# A nanobody against a UPF0033 domain: strand edge and helix face

A strand edge and a lysine-bearing helix make different demands on a binder. The strand offers backbone hydrogen bonds that need close alignment, while each lysine offers a hydrocarbon stem and a positively charged tip. The site on this UPF0033 domain-containing protein from Alphaproteobacteria presented both, side by side.

Target sequence: MWNLDLTGLKCPLPTLKARKALNGAPAGKQVRILADDPMAAIDLPHFVAGSKHRLIESGRDGETLWFVIEAGGPPAPIDCPFDAVS

Starting nanobody (VHH): QVQLVESGGGSVQAGGSLRLSCAASGYLSDFIAVGWFRQAPGKEREGVAALILFDGMRYYADSVKGRFTVSLDNAKNTVYLQMNSLKPEDTALYYCAASDYYSEYWYNPELYDYWGQGTQVTVSA

Folding the sequences together gives this model.
């Protein structure tokens, strides 16, 4: 299990680091994430819902949000119909 | 299980350079962070540099910033510490460490579960 203590970080850093860690983790790796930025309560579940990752459980301990997420493997390759170099 | 082996230590005159290597027996991609630490006789172990593997961020102690560079060679499964413009106060036993734990306090040795045996660096005036 990986543990990410993202407390003390403010938007966009908690969600950015969580997304990078989850997308870089092997499929099936469980990742525990701690954050105290209130935006993480919205942004992180939203990111997981649109991904191959699975939210196993989440909650709050005082001002600290916690999440346990199972990585679903790296994202599909980006296929931009407009070509990113345009 | 995972073993870390440091190499590249030695003696050099002030102003010189050394490159330390940290080779892992397992895949470094299984970790969140690789850190370099040092300990001089009679002093506390201190964080020198760290590489966060999932986002590529690199951190340095103020005392070495601009002189030391941490890097990764994925193909060789090895992390390097390039040490330039060495000073006598850089003399210490240097350790490589790895962690499954990310925190902004990268310099805290309690975050690291896997440690090498250390390699001695000696800088003479």
């Amino acid at each position: 299990m990986w543990n990410l203590d993202l407390t003390g970080l403010k938007c966009p850093l908690p969600t950015l680091k969580a997304r990078k860690a989850l997308n870089g983790a092997p499929a099936g790796k469980q990742v525990r994430i701690l954050a105290d930025d209130p935006m993480a309560a919205i942004d992180l579940p939203h990111f997981v819902a649109g991904s191959k990752h699975r939210l196993i459980e989440s909650g709050r301990d005082g001002e600290t949000l916690w999440f346990v997420i199972e990585a679903g493997g790296p994202p599909a390759p980006i296929d931009c119909p407009f070509d990113a170099v345009s | 299980q995972v073993q870390l082996v440091e190499s590249g230590g030695g003696s050099v005159q002030a102003g010189g350079s050394l490159r330390l290597s940290c080779a892992a027996s397992g895949y470094l991609s299984d970790f969140i962070a690789v850190g370099w630490f040092r300990q001089a006789p009679g002093k506390e172990r201190e964080g020198v540099a760290a590489l966060i593997l999932f986002d590529g961020m690199r951190y340095y102690a103020d005392s070495v910033k601009g002189r030391f560079t941490v890097s990764l060679d994925n193909a060789k499964n090895t992390v390097y510490l390039q040490m330039n413009s060495l000073k006598p106060e850089d003399t210490a036993l240097y350790y490589c460490a790895a962690s499954d734990y990310y925190s902004e306090y990268w310099y805290n040795p309690e975050l690291y579960d896997y440690w090498g045996q250390g390699t001695q660096v000696t800088v003479s005036a």

Every structure and effect described here was computed, not measured. Residues are numbered sequentially along each chain, without an antibody numbering scheme.

In the starting model, the binder's CDR3 paired with the target's N-terminal strand, from W2 to D5. CDR1 met target W2, and CDR2 lay against the helix carrying target K17, K20 and A21. Each step made one or two substitutions in the binder and was compared with the parent sequence, the best design up to that point.

## The helix face and the start of the strand

Step 1, F54→E + M57→E, was predicted to bind far more weakly than the parent sequence. In CDR2, F54 had rested against target K17, K20 and A21, while M57 only grazed K17. The variant could not be placed with confidence. Glutamates might seem suited to lysines, but the pair removed a broad nonpolar surface, which may have mattered more than the added charge.

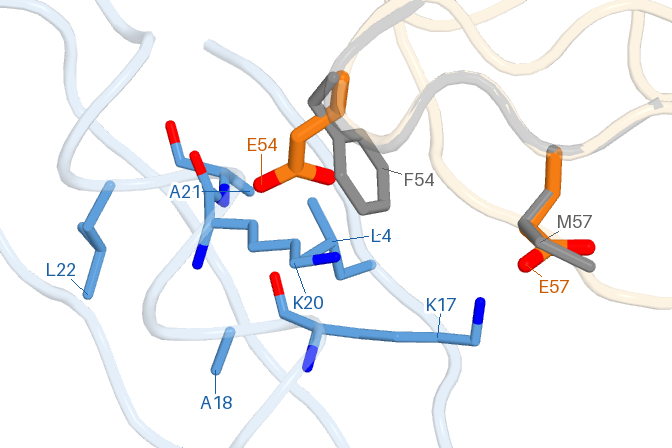
Binder F54→E + M57→E overlaid on the parent pose near target K17, K20 and A21, with old side chains gray, new ones orange and target residues blue. Only one of the repeated predictions is pictured each time, with dashes for its possible hydrogen bonds; the description keeps to bonds found in a majority of the models.

Step 2 tried D30→W in CDR1 and gave a much poorer predicted binder. D30 had formed a hydrogen bond with target W2 that involved the backbone, and the variant had no reliable placement. A bulky indole may have been hard to fit where a small polar residue had been.

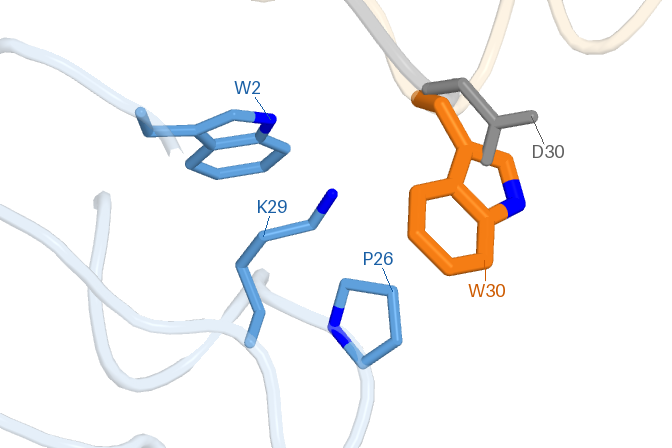
Binder D30→W overlaid on the parent pose beside target W2, P26 and K29.

With F54→I + S103→N in step 3, predicted binding was again far weaker, and the pose was uncertain. Isoleucine kept position 54 nonpolar but replaced the flat ring on the target helix with a shorter, branched group. In CDR3, S103 had only brushed target D5, so the lost ring was the likelier cause, although the two changes were not separated.

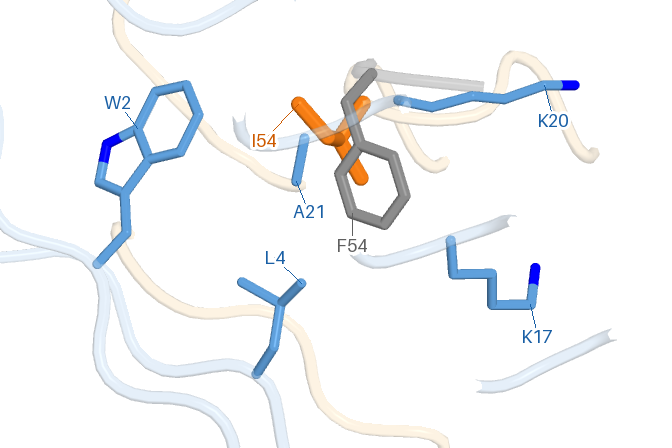
Binder F54→I overlaid on the parent pose near target K17, K20 and A21.

## CDR3 along the strand

Step 4 made Y101→F, which was predicted to bind much more weakly. Y101 had leaned on the target's polar N3 and D5, and removing just its hydroxyl left no dependable pose. A wholly nonpolar ring may have suited those neighbors poorly, but the original contacts did not account for so large an effect.

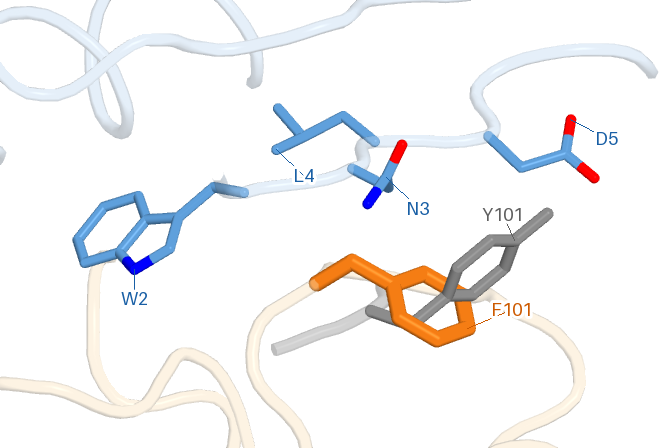
Binder Y101→F overlaid on the parent pose beside target N3 and D5.

F31→L + Y102→D, in step 5, produced a far poorer predicted binder with no trustworthy pose. F31 in CDR1 had made only glancing contact with target W2. Y102 had been central: its backbone hydrogen-bonded to the backbone of target N3 and D5, while its ring lay against L4, L6 and K17. Putting a charge among those leucines plausibly cost more than the CDR1 change did.

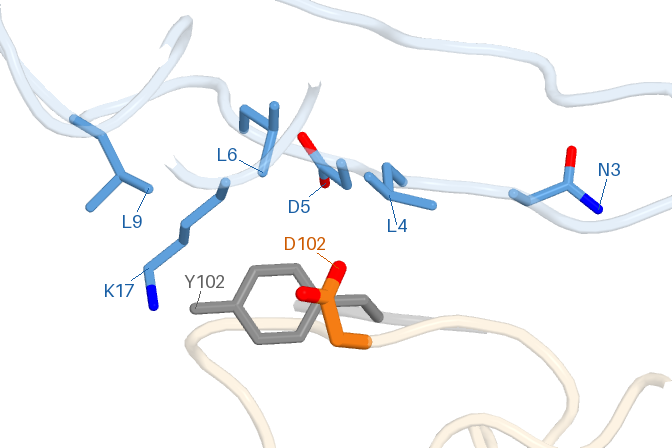
Binder Y102→D overlaid on the parent pose among target L4, L6 and K17.

In step 6, S103→H was predicted to bind more weakly. The serine had sat at the margin of target D5, and the histidine variant could not be positioned reliably. So light a contact explained little, though a larger side chain might have disturbed the loop next to binder Y102.

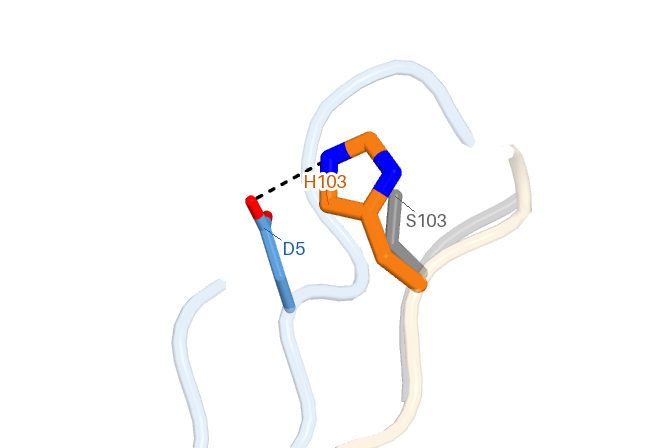
Binder S103→H beside target D5.

Step 7 combined Y59→K + Y102→F and yielded a poorer predicted binder, whose pose was in doubt. Y59 in CDR2 had skimmed target K17, so a lysine there could have brought like charges together. Phenylalanine kept the ring that Y102 had set against target L4, L6 and K17, but dropped the hydroxyl. Either substitution could have been responsible.

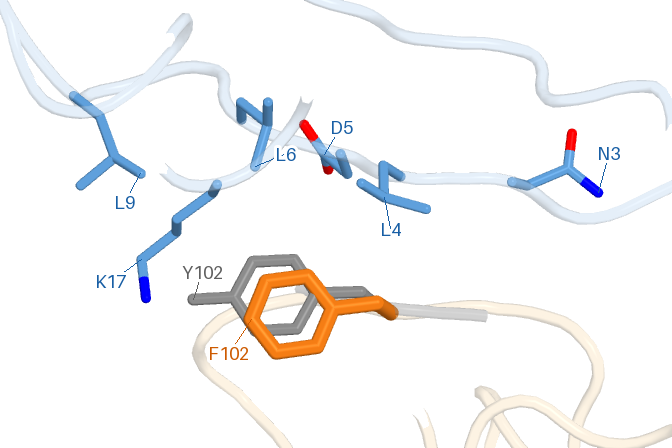
Binder Y102→F near target L4, L6 and K17.

E104→K, in step 8, was predicted to bind more tightly and became part of the parent sequence. In CDR3, E104 had lightly touched target D5, T7, G8 and L9, whereas the lysine grazed only T7 and G8. No new salt bridge appeared. The gain may have come from removing a negative charge near the target's acidic D5.

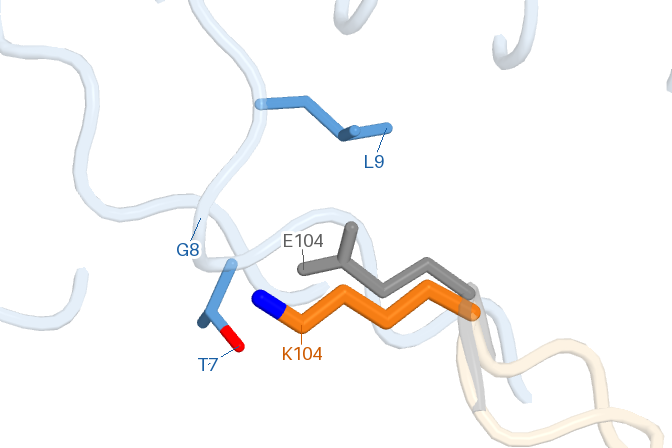
Binder E104→K beside target T7, G8 and L9.

## CDR2 on the helix

Step 9, D55→L + M57→I, gave a much poorer predicted binder that could not be docked with confidence. In the parent sequence, D55 formed a salt bridge with target K17 and lay against K20, while M57 was peripheral to K17. Leucine could not replace that charge pairing, which was a plausible cause of the loss, though the change at 57 may have contributed.

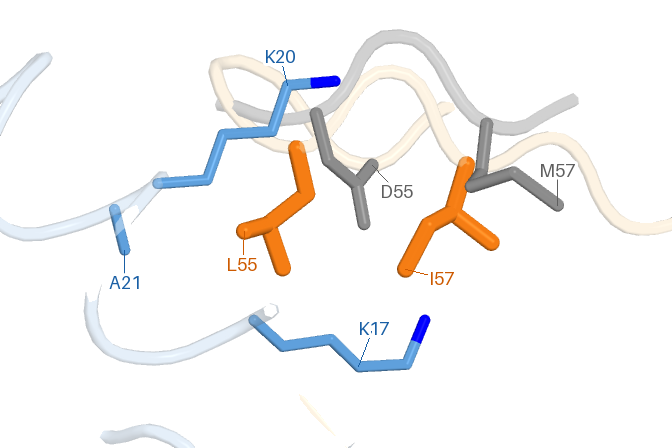
Binder D55→L + M57→I near target K17, K20 and A21.

F54→L alone, in step 10, was predicted to bind far more weakly. The phenylalanine's contacts with target K17, K20 and A21 gave way to an uncertain pose. This isolated position 54 and suggested that being hydrophobic was not enough. The breadth of a flat ring was probably needed to cover the alanine and the lysine stems.

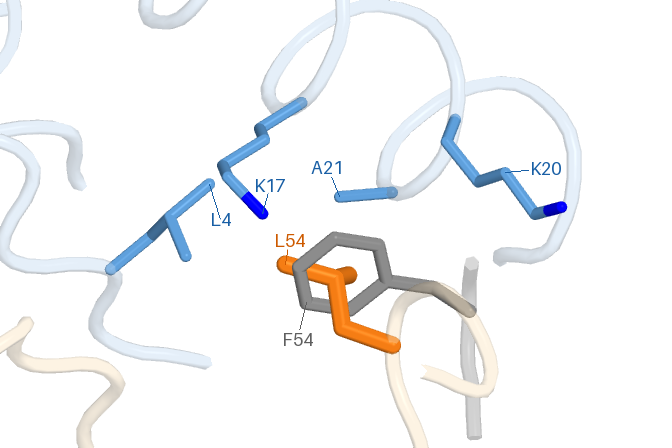
Binder F54→L near target L4, K17, K20 and A21.

## The strand edge and the neighboring helix

Step 11 introduced Y102→T, and predicted binding was much weaker. Threonine kept the backbone hydrogen bonds to target N3 and D5 and the contact with L4, but no longer reached L6 or K17. Binder S103 settled against target D5 without making up the difference. Strand pairing alone seemed insufficient when the side chain could not span from strand to helix.

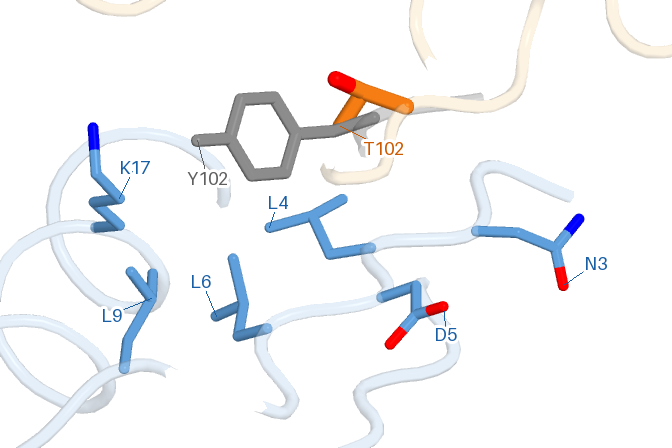
Binder Y102→T among target N3, L4, D5, L6 and K17.

Y101→N made a better predicted binder in step 12 and was carried forward alongside K104. The tyrosine had rested on target N3 and D5, whereas the asparagine formed a hydrogen bond to N3. Taken with the phenylalanine result, this suggested that a polar partner served this side of the strand better than aromatic bulk.

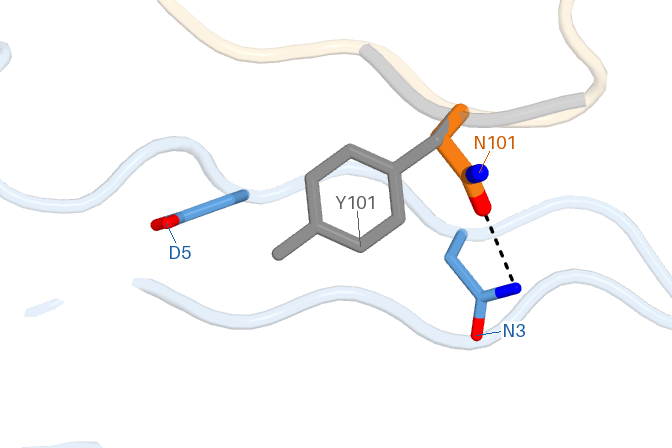
Binder Y101→N beside target N3 and D5.

In step 13, F54→R was predicted to bind far more weakly, and no convincing pose emerged. Arginine has a flat end group, but it would have brought a positive charge to where the phenyl ring had met target K17, K20 and A21. Repulsion from the lysines may have compounded the loss of nonpolar cover.

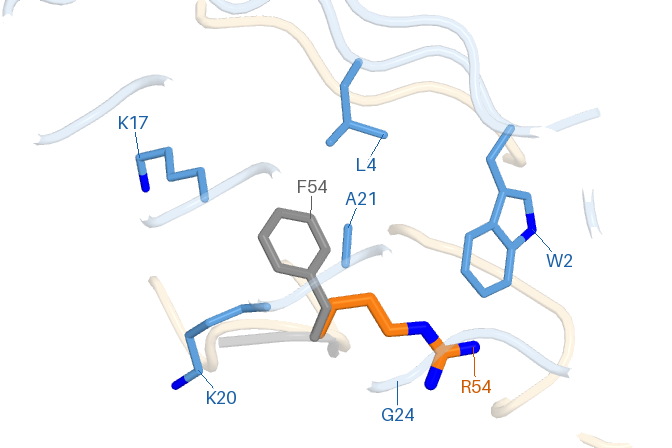
Binder F54→R near target K17, K20 and A21.

## CDR1 and CDR3 around target W2 to L6

Step 14, I32→L, left predicted binding about the same, and the parent sequence was retained. Both side chains at this CDR1 position nestled against target W2 and L4, and the variant added a contact between binder S103 and target D5. The position appeared to tolerate a change in branching.

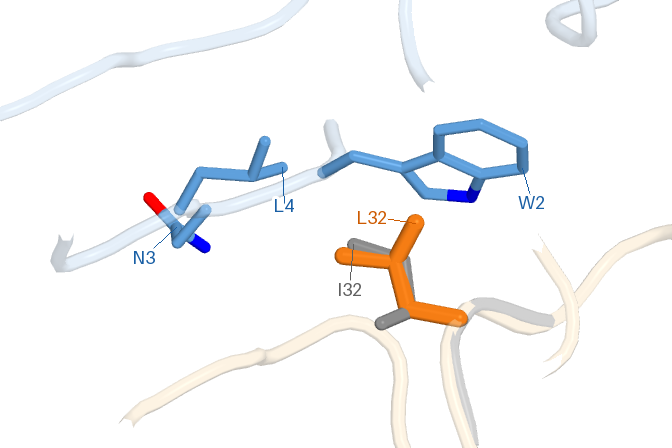
Binder I32→L beside target W2, N3 and L4.

F31→Y + N101→D was predicted to bind more weakly in step 15. Y31 grazed target W2 as F31 had, and D101 kept the hydrogen bond to target N3, so the contacts did not explain the decline. One possibility was that the new negative charge sat unfavorably close to target D5, but that substitution was not tested alone.

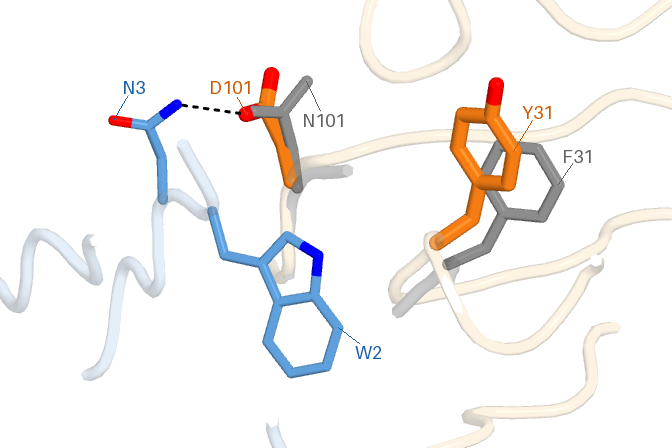
Binder F31→Y + N101→D near target W2 and N3.

Step 16 tried Y102→Q and produced a far poorer predicted binder. The backbone bonds to target N3 and D5 survived, but the contacts with L4, L6 and K17 all disappeared. Binder F54 picked up a contact with target L4, to little avail. As with threonine, the result pointed to the tyrosine's ring as a major contributor.

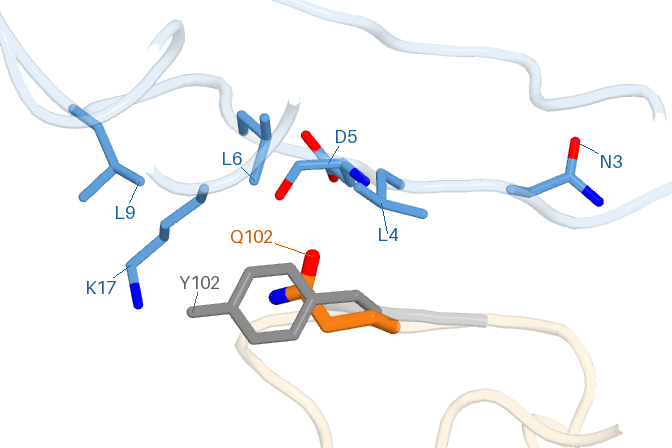
Binder Y102→Q among target N3, L4, D5, L6 and K17.

With F31→Y + I32→V in step 17, the binder was predicted to bind more tightly, and both substitutions entered the parent sequence. Y31 still only brushed target W2, while the smaller V32 kept W2 and gave up L4. Elsewhere, binder D55 regained contact with target K20, and binder D100 no longer lay against W2. These shifts might reflect a small reseating of the binder, but they did not clearly explain the gain, and neither substitution could be credited alone.

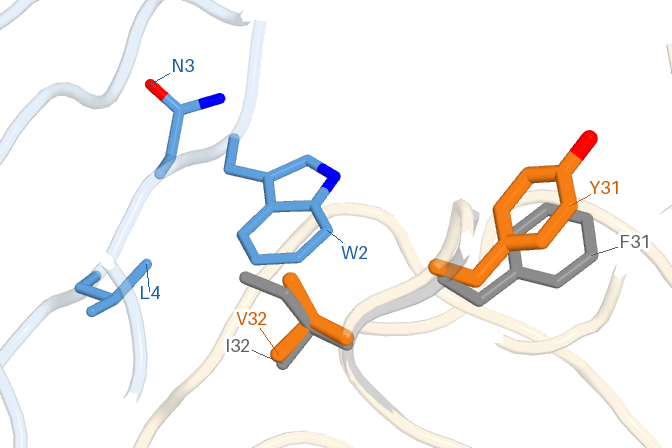
Binder F31→Y + I32→V near target W2, N3 and L4.

## Positions facing the helix and the strand backbone

Step 18, D55→A + D100→K, was predicted to bind much more weakly and had no secure pose. Alanine removed the group that had formed the salt bridge to target K17 and touched K20. D100 in CDR3 had paired backbone to backbone with target N3, which lysine could in principle also do. The lost salt bridge fitted step 9, although the charge reversal at 100 could also have mattered.

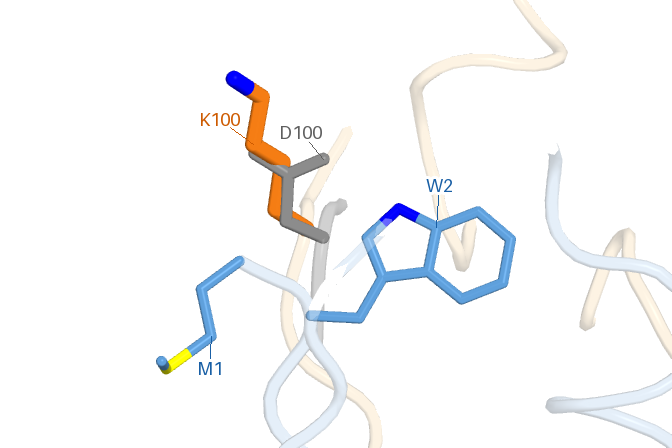
Binder D100→K near target M1 and W2.

F54→M + D100→Y, in step 19, gave a far poorer predicted binder. Y100 preserved the backbone bond to target N3. Methionine touched target L4 and A21 but lost the phenylalanine's contacts with K17 and K20, while binder V32 gained L4. Uncovering the lysine stems was a likely cause, in line with the other changes at 54, though Y100 could not be cleared.

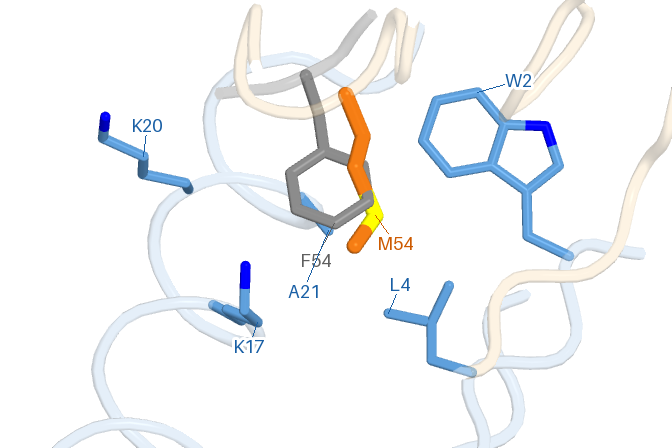
Binder F54→M near target L4, K17, K20 and A21.

## What the target wanted from a binder

The best design came from step 17 and carried F31→Y + I32→V + Y101→N + E104→K. It was predicted to bind far more tightly than the starting nanobody, with a confidently modelled interface.

Final sequence: QVQLVESGGGSVQAGGSLRLSCAASGYLSDYVAVGWFRQAPGKEREGVAALILFDGMRYYADSVKGRFTVSLDNAKNTVYLQMNSLKPEDTALYYCAASDNYSKYWYNPELYDYWGQGTQVTVSA

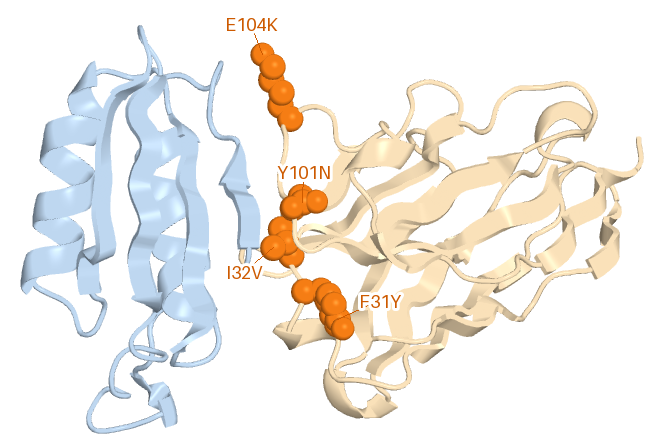
The final complex, with the target pale blue, the binder pale orange and side chains that differ from the start shown as orange spheres.

The predictions favored CDR3 backbone pairing through binder positions 100 and 102 with target N3 and D5, supported by two aromatic side chains. Binder Y102 linked target L4 and L6 to K17, and binder F54 covered target K17, K20 and A21. Every variant that replaced either one fared worse, although phenylalanine at 102 was tested only with a second substitution. Binder D55 supplied the salt bridge to target K17, and both variants lacking it, each a double substitution, were much poorer predicted binders.

Around that core, the predictions favored a small, neutral hydrogen-bonding residue at binder 101 facing target N3, and lysine over glutamate at binder 104. Target W2 was well served by binder D30 and a modest aliphatic side chain at 32, with valine accompanied by Y31 in the best design.

The predictions argued against non-aromatic replacements at binder 54 or 102, tryptophan at 30, phenylalanine at 101 and histidine at 103. More tentatively, they discouraged removing the acid that faced target K17 or placing one near target D5.